Biochemist: The target is a peptidoglycan binding-like domain-containing protein from Streptomyces.

Target sequence: MEQPDRPWPENPAPAAPSPPTGQPNRPNPGNASLPEIPGTGLLRPGDTGHGVYELQVRLLQIPHIYDGGAINGRYDTEVRQAVARFQNAYGIHGDETGIYGDNTRHALMLRTK

Starting nanobody, numbered sequentially: AVQLQASGGGFVQPGGSLRLSCAASGFTDSLGVGGWFRQAPGKEREFVSAILLFLDFTYYADSVKGRFTISRDNSKNTVYLQMNSLRAEDTATYYCARGEDLRAIIMGRGLDKFVWGQGTQVTVSS

This is the structural model for those sequences.
Amino acid sequence: MEQPDRPWPENPAPAAPSPPTGQPNRPNPGNASLPEIPGTGLLRPGDTGHGVYELQVRLLQIPHIYDGGAINGRYDTEVRQAVARFQNAYGIHGDETGIYGDNTRHALMLRTK
Amino acid sequence: AVQLQASGGGFVQPGGSLRLSCAASGFTDSLGVGGWFRQAPGKEREFVSAILLFLDFTYYADSVKGRFTISRDNSKNTVYLQMNSLRAEDTATYYCARGEDLRAIIMGRGLDKFVWGQGTQVTVSS
């Protein structure tokens, strides 16, 4: 139920609604702990592009991780700090702190749409 | 420099459909956001829709949700707005924009940082 339909702030822009669907259709897989996935960082500070856009969109769906963060495709200090907060809050291991690697991506994808 | 050319406007009866196109020329790799605004005579320009060009992420104003669909064809560097079930209140000059920050375009912030096309007129009249 805490699935934001889109990674927007809850207060709407003056005429910009949430997207029409808000159903979290993905069944929560119910795994008590995710296995650690060996990997390397896929996105890091200084990176730009569509992958960073997706990261920003997903981070906004998790409360208190990237509140008010930009959706501009730039992996800046705010994004790095948000990734680190996410990793710490959910006990993500296997990636460098503040680096969006395979383990962090997997964990984020499970909790967002 | 990047230039945008909007087209596809016209005269249509209520309930009809139109498809607007916004073709970009120039190097646009850093402009990952596309959007549409409209302005009726005597009114302020209002946000219609936005899209992240490299993701399946779209956003709509309440007034057009369910009737309008924004899309893109990146091979043609073009953003589209399919407008269905048109109403008299949809009559406006429609403007497309390209830029970097999705939240900014939706909230009407920093619009001077966006590239704007010339308007295309949509008239819905019975």

Structural biologist: Everything said here about structures and binding comes from computational prediction, not measurement.

Biochemist: The binder's Gly32, in CDR1, only grazes target Tyr53. Is binding diminished in the p.Gly32Phe design?

Structural biologist: No, it is predicted to be enhanced. The ring rests against target His50 and Tyr53, probably filling space that glycine leaves empty. The pose shifts, giving up some packing on target Trp8 and Leu60, while binder Asp101 gains a hydrogen bond to the target's Ile71 backbone. This becomes the baseline.

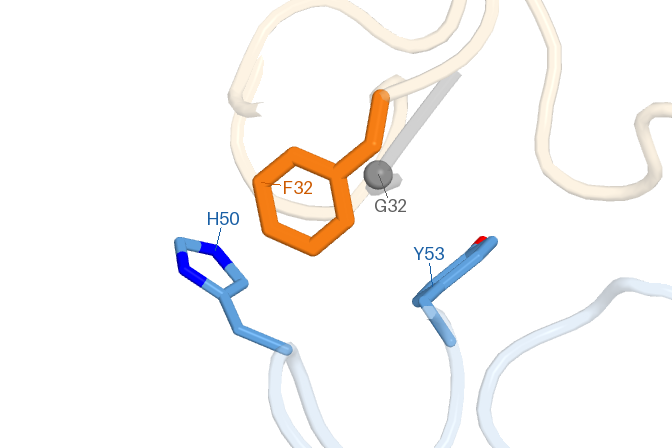
The p.Gly32Phe edit beside target His50 and Tyr53, with the old residue gray, the new one orange and target residues blue. Only one of the repeated predictions is pictured each time, with dashes for its possible hydrogen bonds; only those that persist from model to model count as bonds in the text.

Biochemist: In CDR2, Phe57 lies against target Val57, and Tyr59 has no lasting contact. Would p.Phe57Arg/p.Tyr59Arg outcompete the baseline?

Structural biologist: No, it would plausibly lose. In a different pose, binder Arg57 still touches target Val57, forms a salt bridge with Glu54 and hydrogen-bonds to the Lys113 backbone, while binder Arg59 finds no partner. Repulsion from nearby target Arg58 may offset those gains, though the edits are not separated.

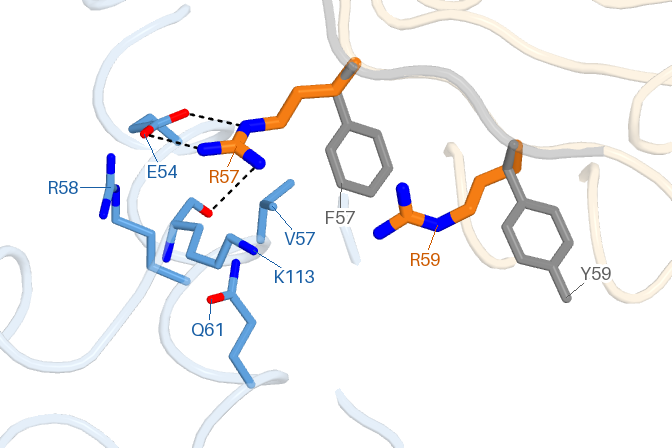
The p.Phe57Arg/p.Tyr59Arg edits near target Glu54, Val57, Arg58 and Lys113, with the old binder overlaid on the new pose.

Biochemist: Glu100, in CDR3, hydrogen-bonds through its backbone to target Tyr53. What would you expect p.Glu100Phe to do to binding?

Structural biologist: Probably weaken it. The backbone bond survives a shift in pose, so the contacts offer no clear explanation. In the starting design Glu100 pairs with target Arg74, so losing the negative charge may matter.

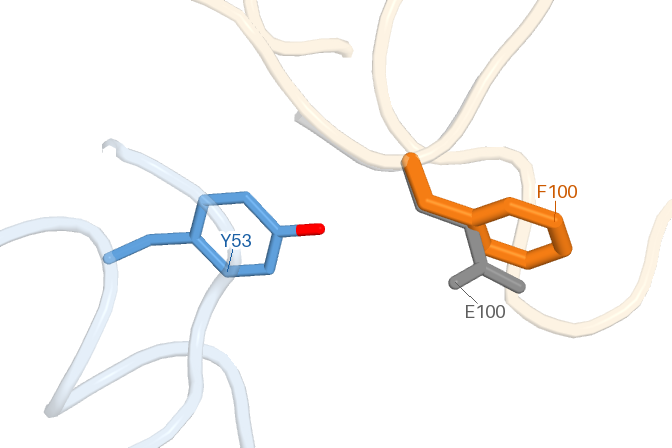
The p.Glu100Phe edit beside target Tyr53, with the old binder overlaid on the new pose.

Biochemist: Neither Tyr59 nor CDR3's Arg109 consistently touches the target. Should p.Tyr59Phe/p.Arg109Thr bind worse than the baseline?

Structural biologist: Yes, it is expected to bind worse. The pose shifts and binder Phe59 meets target Pro17, which does not explain the loss.

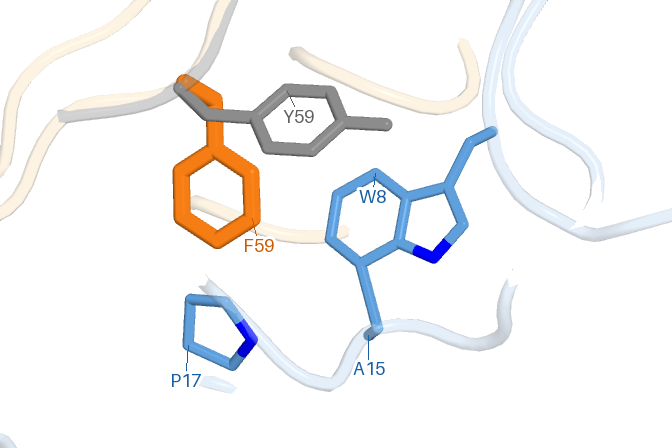
The p.Tyr59Phe edit near target Trp8, Ala15 and Pro17, with the old binder overlaid on the new pose.

Biochemist: Arg103, in CDR3, contacts target Trp8 and Gly68 and hydrogen-bonds to the Gly69 backbone. Does binding go down after p.Arg103Lys?

Structural biologist: Yes, predicted binding goes down. Lysine keeps only the Trp8 contact, and in the shifted pose binder Asp101 loses its bond to target Ile71. Positive charge alone seems insufficient; arginine's longer reach and branched hydrogen-bonding tip probably suit this target loop.

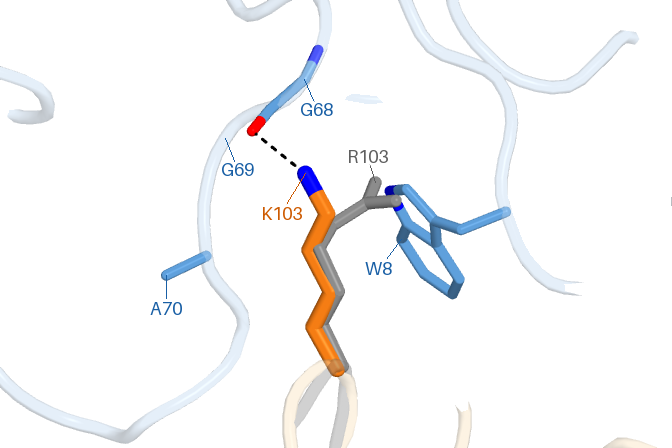
The p.Arg103Lys edit near target Trp8, Gly68 and Gly69, with the old binder overlaid on the new pose.

Biochemist: Thr58, in CDR2, has no stable contact, and Met107, in CDR3, leans on target Trp8. If we make p.Thr58Met/p.Met107Thr, do we lose affinity?

Structural biologist: No, we gain predicted affinity, and both edits join the baseline. Met58 brushes target Glu2 and Gln3, while Thr107 makes no lasting contact. As the pose shifts, binder Arg103 adds a hydrogen bond to the target's Tyr66 backbone. That may explain the gain, but neither edit can take sole credit.

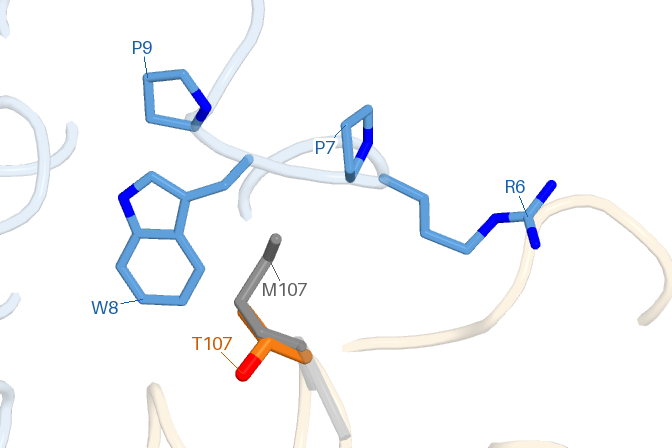
The p.Met107Thr edit near target Arg6, Pro7, Trp8 and Pro9.

Biochemist: Binder Phe57 now touches target Met1, Glu2 and Val57. Binder Glu100 bonds to target Tyr53 and forms a salt bridge with Arg74. Is binding diminished in p.Phe57Met/p.Glu100Lys?

Structural biologist: Yes, greatly, according to the prediction. No reliable pose emerges. Lysine could repel target Arg74, and flexible methionine may pack less well than the ring.

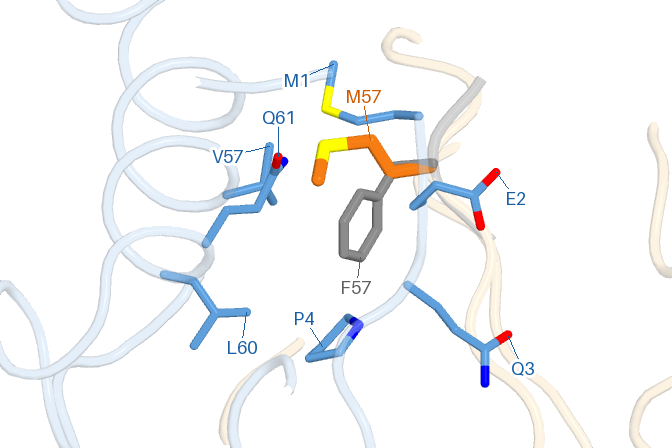
The p.Phe57Met edit placed on the earlier pose, near target Met1, Glu2 and Val57.

Biochemist: Leu52, in CDR2, sits against target Tyr53. Would p.Leu52Pro outcompete the baseline?

Structural biologist: No, it would be expected to lose. Proline still touches Tyr53, but the binder docks differently. Its constrained backbone may distort CDR2.

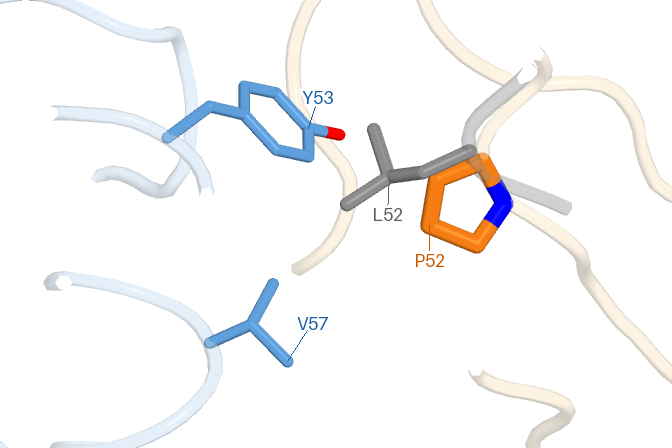
The p.Leu52Pro edit beside target Tyr53 and Val57.

Biochemist: Phe54, in CDR2, contacts target His50 and Tyr53. Binder Arg103 lies along target Gly68 and Gly69, bonding to the Tyr66 and Gly69 backbones. What would you expect from p.Phe54Trp/p.Arg103Ala?

Structural biologist: Probably much weaker binding. The binder cannot be placed with confidence. Alanine cannot supply arginine's hydrogen bonds, and tryptophan may be too bulky, but their effects cannot be separated.

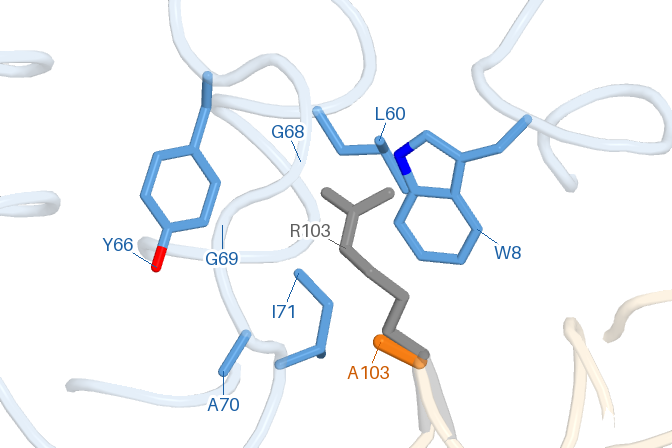
The p.Arg103Ala edit placed on the earlier pose, near target Tyr66, Gly68 and Gly69.

Biochemist: Binder Phe32 and Phe54 both press against target His50 and Tyr53. Should p.Phe32Leu/p.Phe54Gln bind worse than the baseline?

Structural biologist: Yes, far worse in the prediction, with no dependable pose. Removing both rings, one for a polar side chain, plausibly leaves that patch of target helix poorly covered.

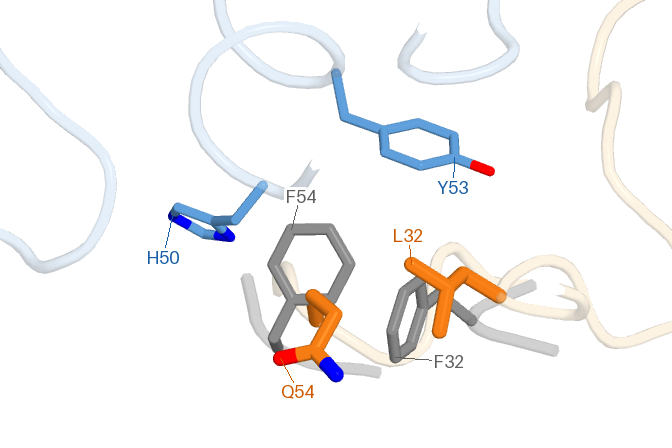
The p.Phe32Leu/p.Phe54Gln edits beside target His50 and Tyr53.

Biochemist: Take binder Phe57 by itself, against target Met1, Glu2 and Val57. Does binding go down after p.Phe57Ile?

Structural biologist: Yes, computed binding drops sharply, and the pose is uncertain. Isoleucine is also hydrophobic, so this single edit suggests that the ring's reach or flat shape matters.

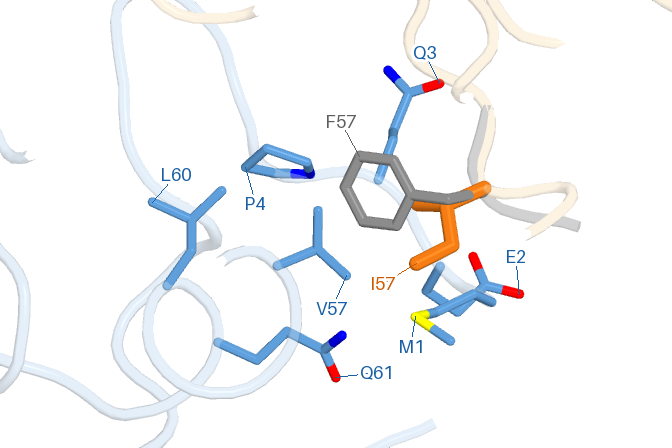
The p.Phe57Ile edit placed on the earlier pose, near target Met1, Glu2 and Val57.

Biochemist: Binder Phe54 covers target His50 and Tyr53, while binder Met58 skims target Glu2 and Gln3. If we make p.Phe54Lys/p.Met58Ile, do we lose affinity?

Structural biologist: Yes, predicted affinity falls steeply. There is no trustworthy pose to inspect. Trading aromatic packing for a charged chain is a likely cause, although the edit at 58 may contribute.

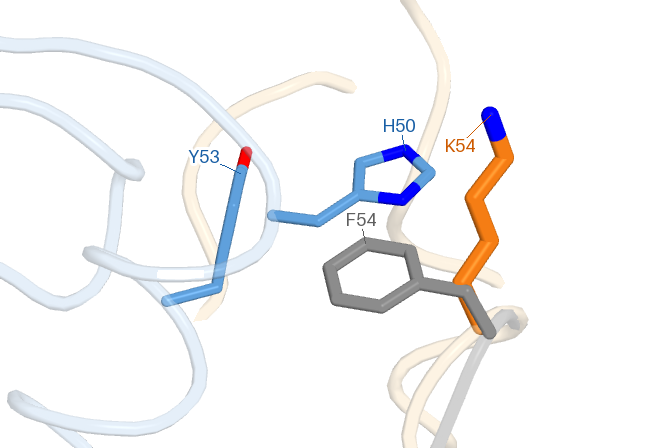
The p.Phe54Lys edit placed on the earlier pose, beside target His50 and Tyr53.

Biochemist: In CDR3, Arg103 bonds to the target's Tyr66 and Gly69 backbones, and Ile106 lightly touches target Pro7 and Trp8. Is binding diminished in p.Arg103Ser/p.Ile106Leu?

Structural biologist: Yes, modelled binding is diminished. In a different pose, Ser103 bonds to the target's Ile71 backbone and Leu106 just reaches target Pro17. Serine is probably too short to reproduce arginine's bonds, though its effect is not isolated.

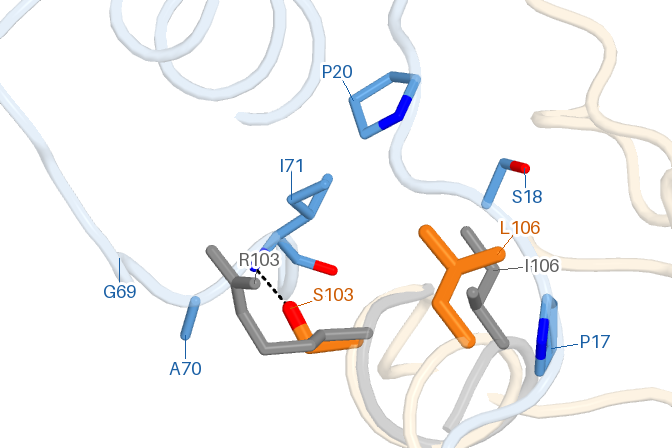
The p.Arg103Ser/p.Ile106Leu edits near target Pro17, Gly69 and Ile71, with the old binder overlaid on the new pose.

Biochemist: Binder Phe32 rests on target His50 and Tyr53, and Leu111, in CDR3, has no regular partner. Would p.Phe32Pro/p.Leu111Pro outcompete the baseline?

Structural biologist: Yes, it is predicted to, and both edits are carried forward. The pose shifts, with Pro32 against target Tyr53 and Pro111 making no lasting contact. The contacts do not explain the gain. Either proline might stiffen its loop in a suitable shape.

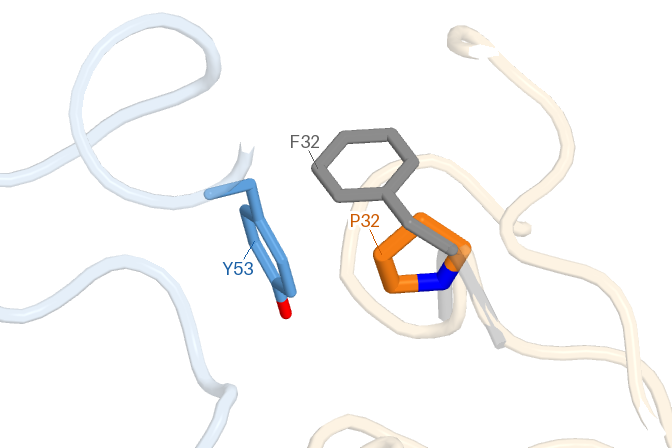
The p.Phe32Pro edit beside target Tyr53, with the old binder overlaid on the new pose.

Biochemist: In this baseline, binder Arg103 still lies along target Gly68 and Gly69 and bonds to the Tyr66 and Gly69 backbones. What would you expect p.Arg103Lys to do here?

Structural biologist: Probably weaken binding greatly. In a shifted pose, lysine touches target Trp8 and Gly68 and bonds to the Gly68 backbone instead. Again, arginine's geometry appears to matter beyond its charge.

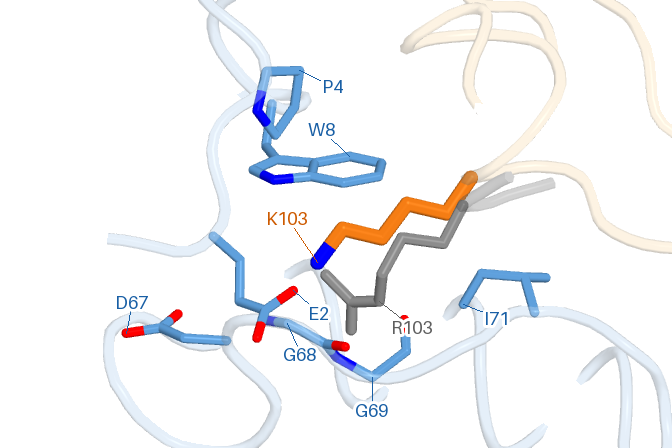
The p.Arg103Lys edit near target Trp8, Gly68 and Gly69.

Biochemist: Leu102, in CDR3, nestles against target Ile71, their backbones hydrogen-bonded, while binder Ile106 now lacks a stable contact. Should p.Leu102Lys/p.Ile106Met bind worse than the baseline?

Structural biologist: Yes, it is expected to bind far worse, and no convincing pose appears. A charge beside hydrophobic Ile71 could disrupt the backbone pairing, though methionine may share responsibility.

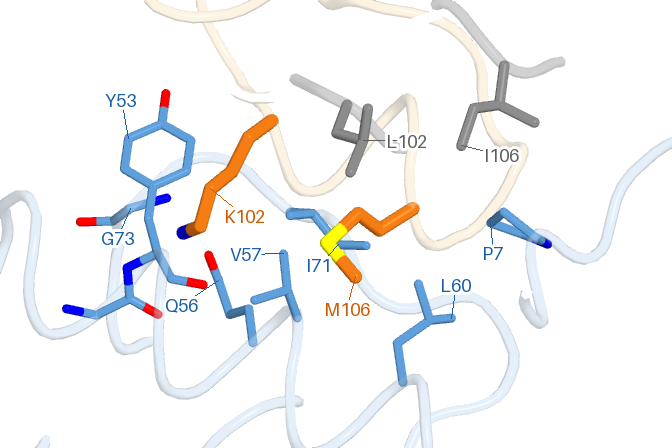
The p.Leu102Lys/p.Ile106Met edits placed on the earlier pose, near target Pro7, Tyr53, Leu60 and Ile71.

Biochemist: Binder Glu100 bonds to target Tyr53, touches Asn72 and pairs with Arg74; binder Ile106 remains unengaged. If we make p.Glu100Arg/p.Ile106Leu, do we lose affinity?

Structural biologist: Yes, computed affinity falls a long way, leaving the pose unresolved. Repulsion from target Arg74 would fit both this and the earlier lysine design, although each carries a second edit.

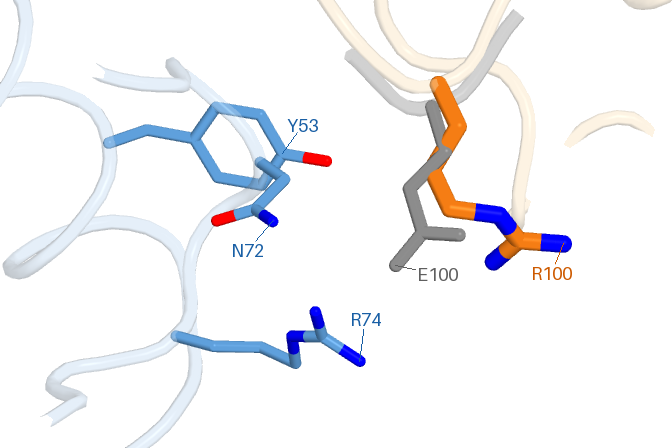
The p.Glu100Arg edit near target Tyr53, Asn72 and Arg74.

Biochemist: Binder Phe57 now contacts target Val57 and Leu60. Binder Tyr59 hydrogen-bonds to target Gln3 and lies against Trp8 and Pro9. Does binding go down after p.Phe57Val/p.Tyr59Trp?

Structural biologist: Yes, predicted binding goes far down. The new valine reaches only target Val57, and Trp59 has no steady partner. With the pose shifted, binder Arg103 loses its bond to target Tyr66 and its packing against Gly69. A poorer CDR2 fit may therefore unsettle CDR3.

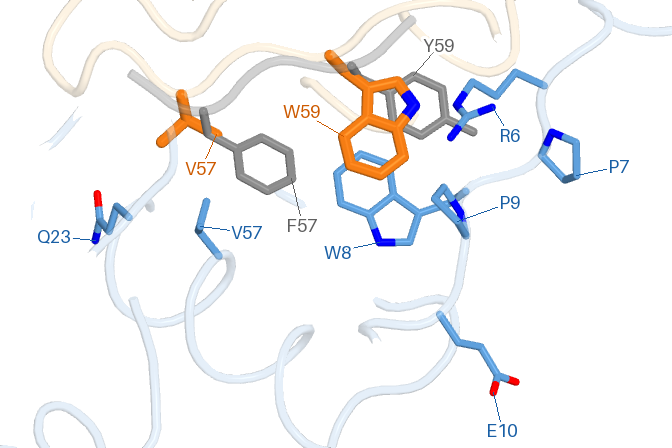
The p.Phe57Val/p.Tyr59Trp edits near target Trp8, Pro9 and Val57.

Biochemist: Which design ranks highest overall?

Structural biologist: The one carrying p.Gly32Pro/p.Thr58Met/p.Met107Thr/p.Leu111Pro relative to the start. It is predicted to bind far better than the starting design, with a confidently modelled interface.

Its sequence: AVQLQASGGGFVQPGGSLRLSCAASGFTDSLPVGGWFRQAPGKEREFVSAILLFLDFMYYADSVKGRFTISRDNSKNTVYLQMNSLRAEDTATYYCARGEDLRAIITGRGPDKFVWGQGTQVTVSS

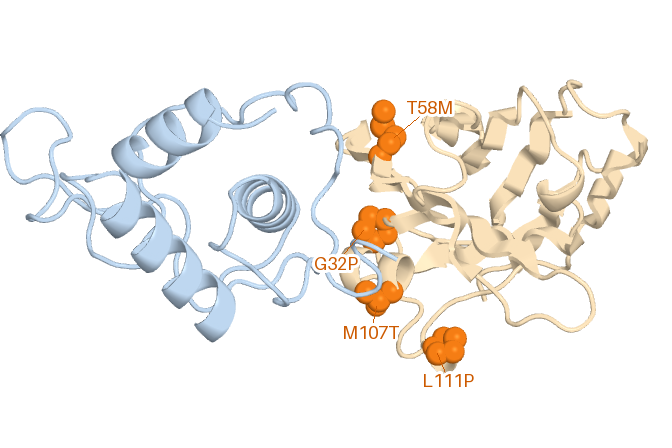
The whole final complex, with the target pale blue, the binder pale orange and side chains that differ from the start as orange spheres.

Biochemist: What does this target want from a binder?

Structural biologist: The predictions favor hydrophobic cover for the target's helical surface. Binder Pro32, Leu52, Phe54 and Leu55 gather around target Tyr53, and binder Phe57 meets target Val57 and Leu60. Phenylalanine is favored at 57 and, on evidence from paired edits, at 54, while 32 need not be aromatic. Binder Tyr59 adds contacts near the target's N-terminus.

Along the target loop from Tyr66 to Arg74, they favor a binder with Glu100 for the salt bridge, Asp101 and hydrophobic Leu102 to engage target Ile71, and Arg103 to hydrogen-bond to the backbone.

Single edits argue against proline at 52, isoleucine at 57, phenylalanine at 100 and even lysine at 103. Less directly, paired edits argue against polar side chains at 54, short ones at 103 and positive charge at 57, 100 or 102.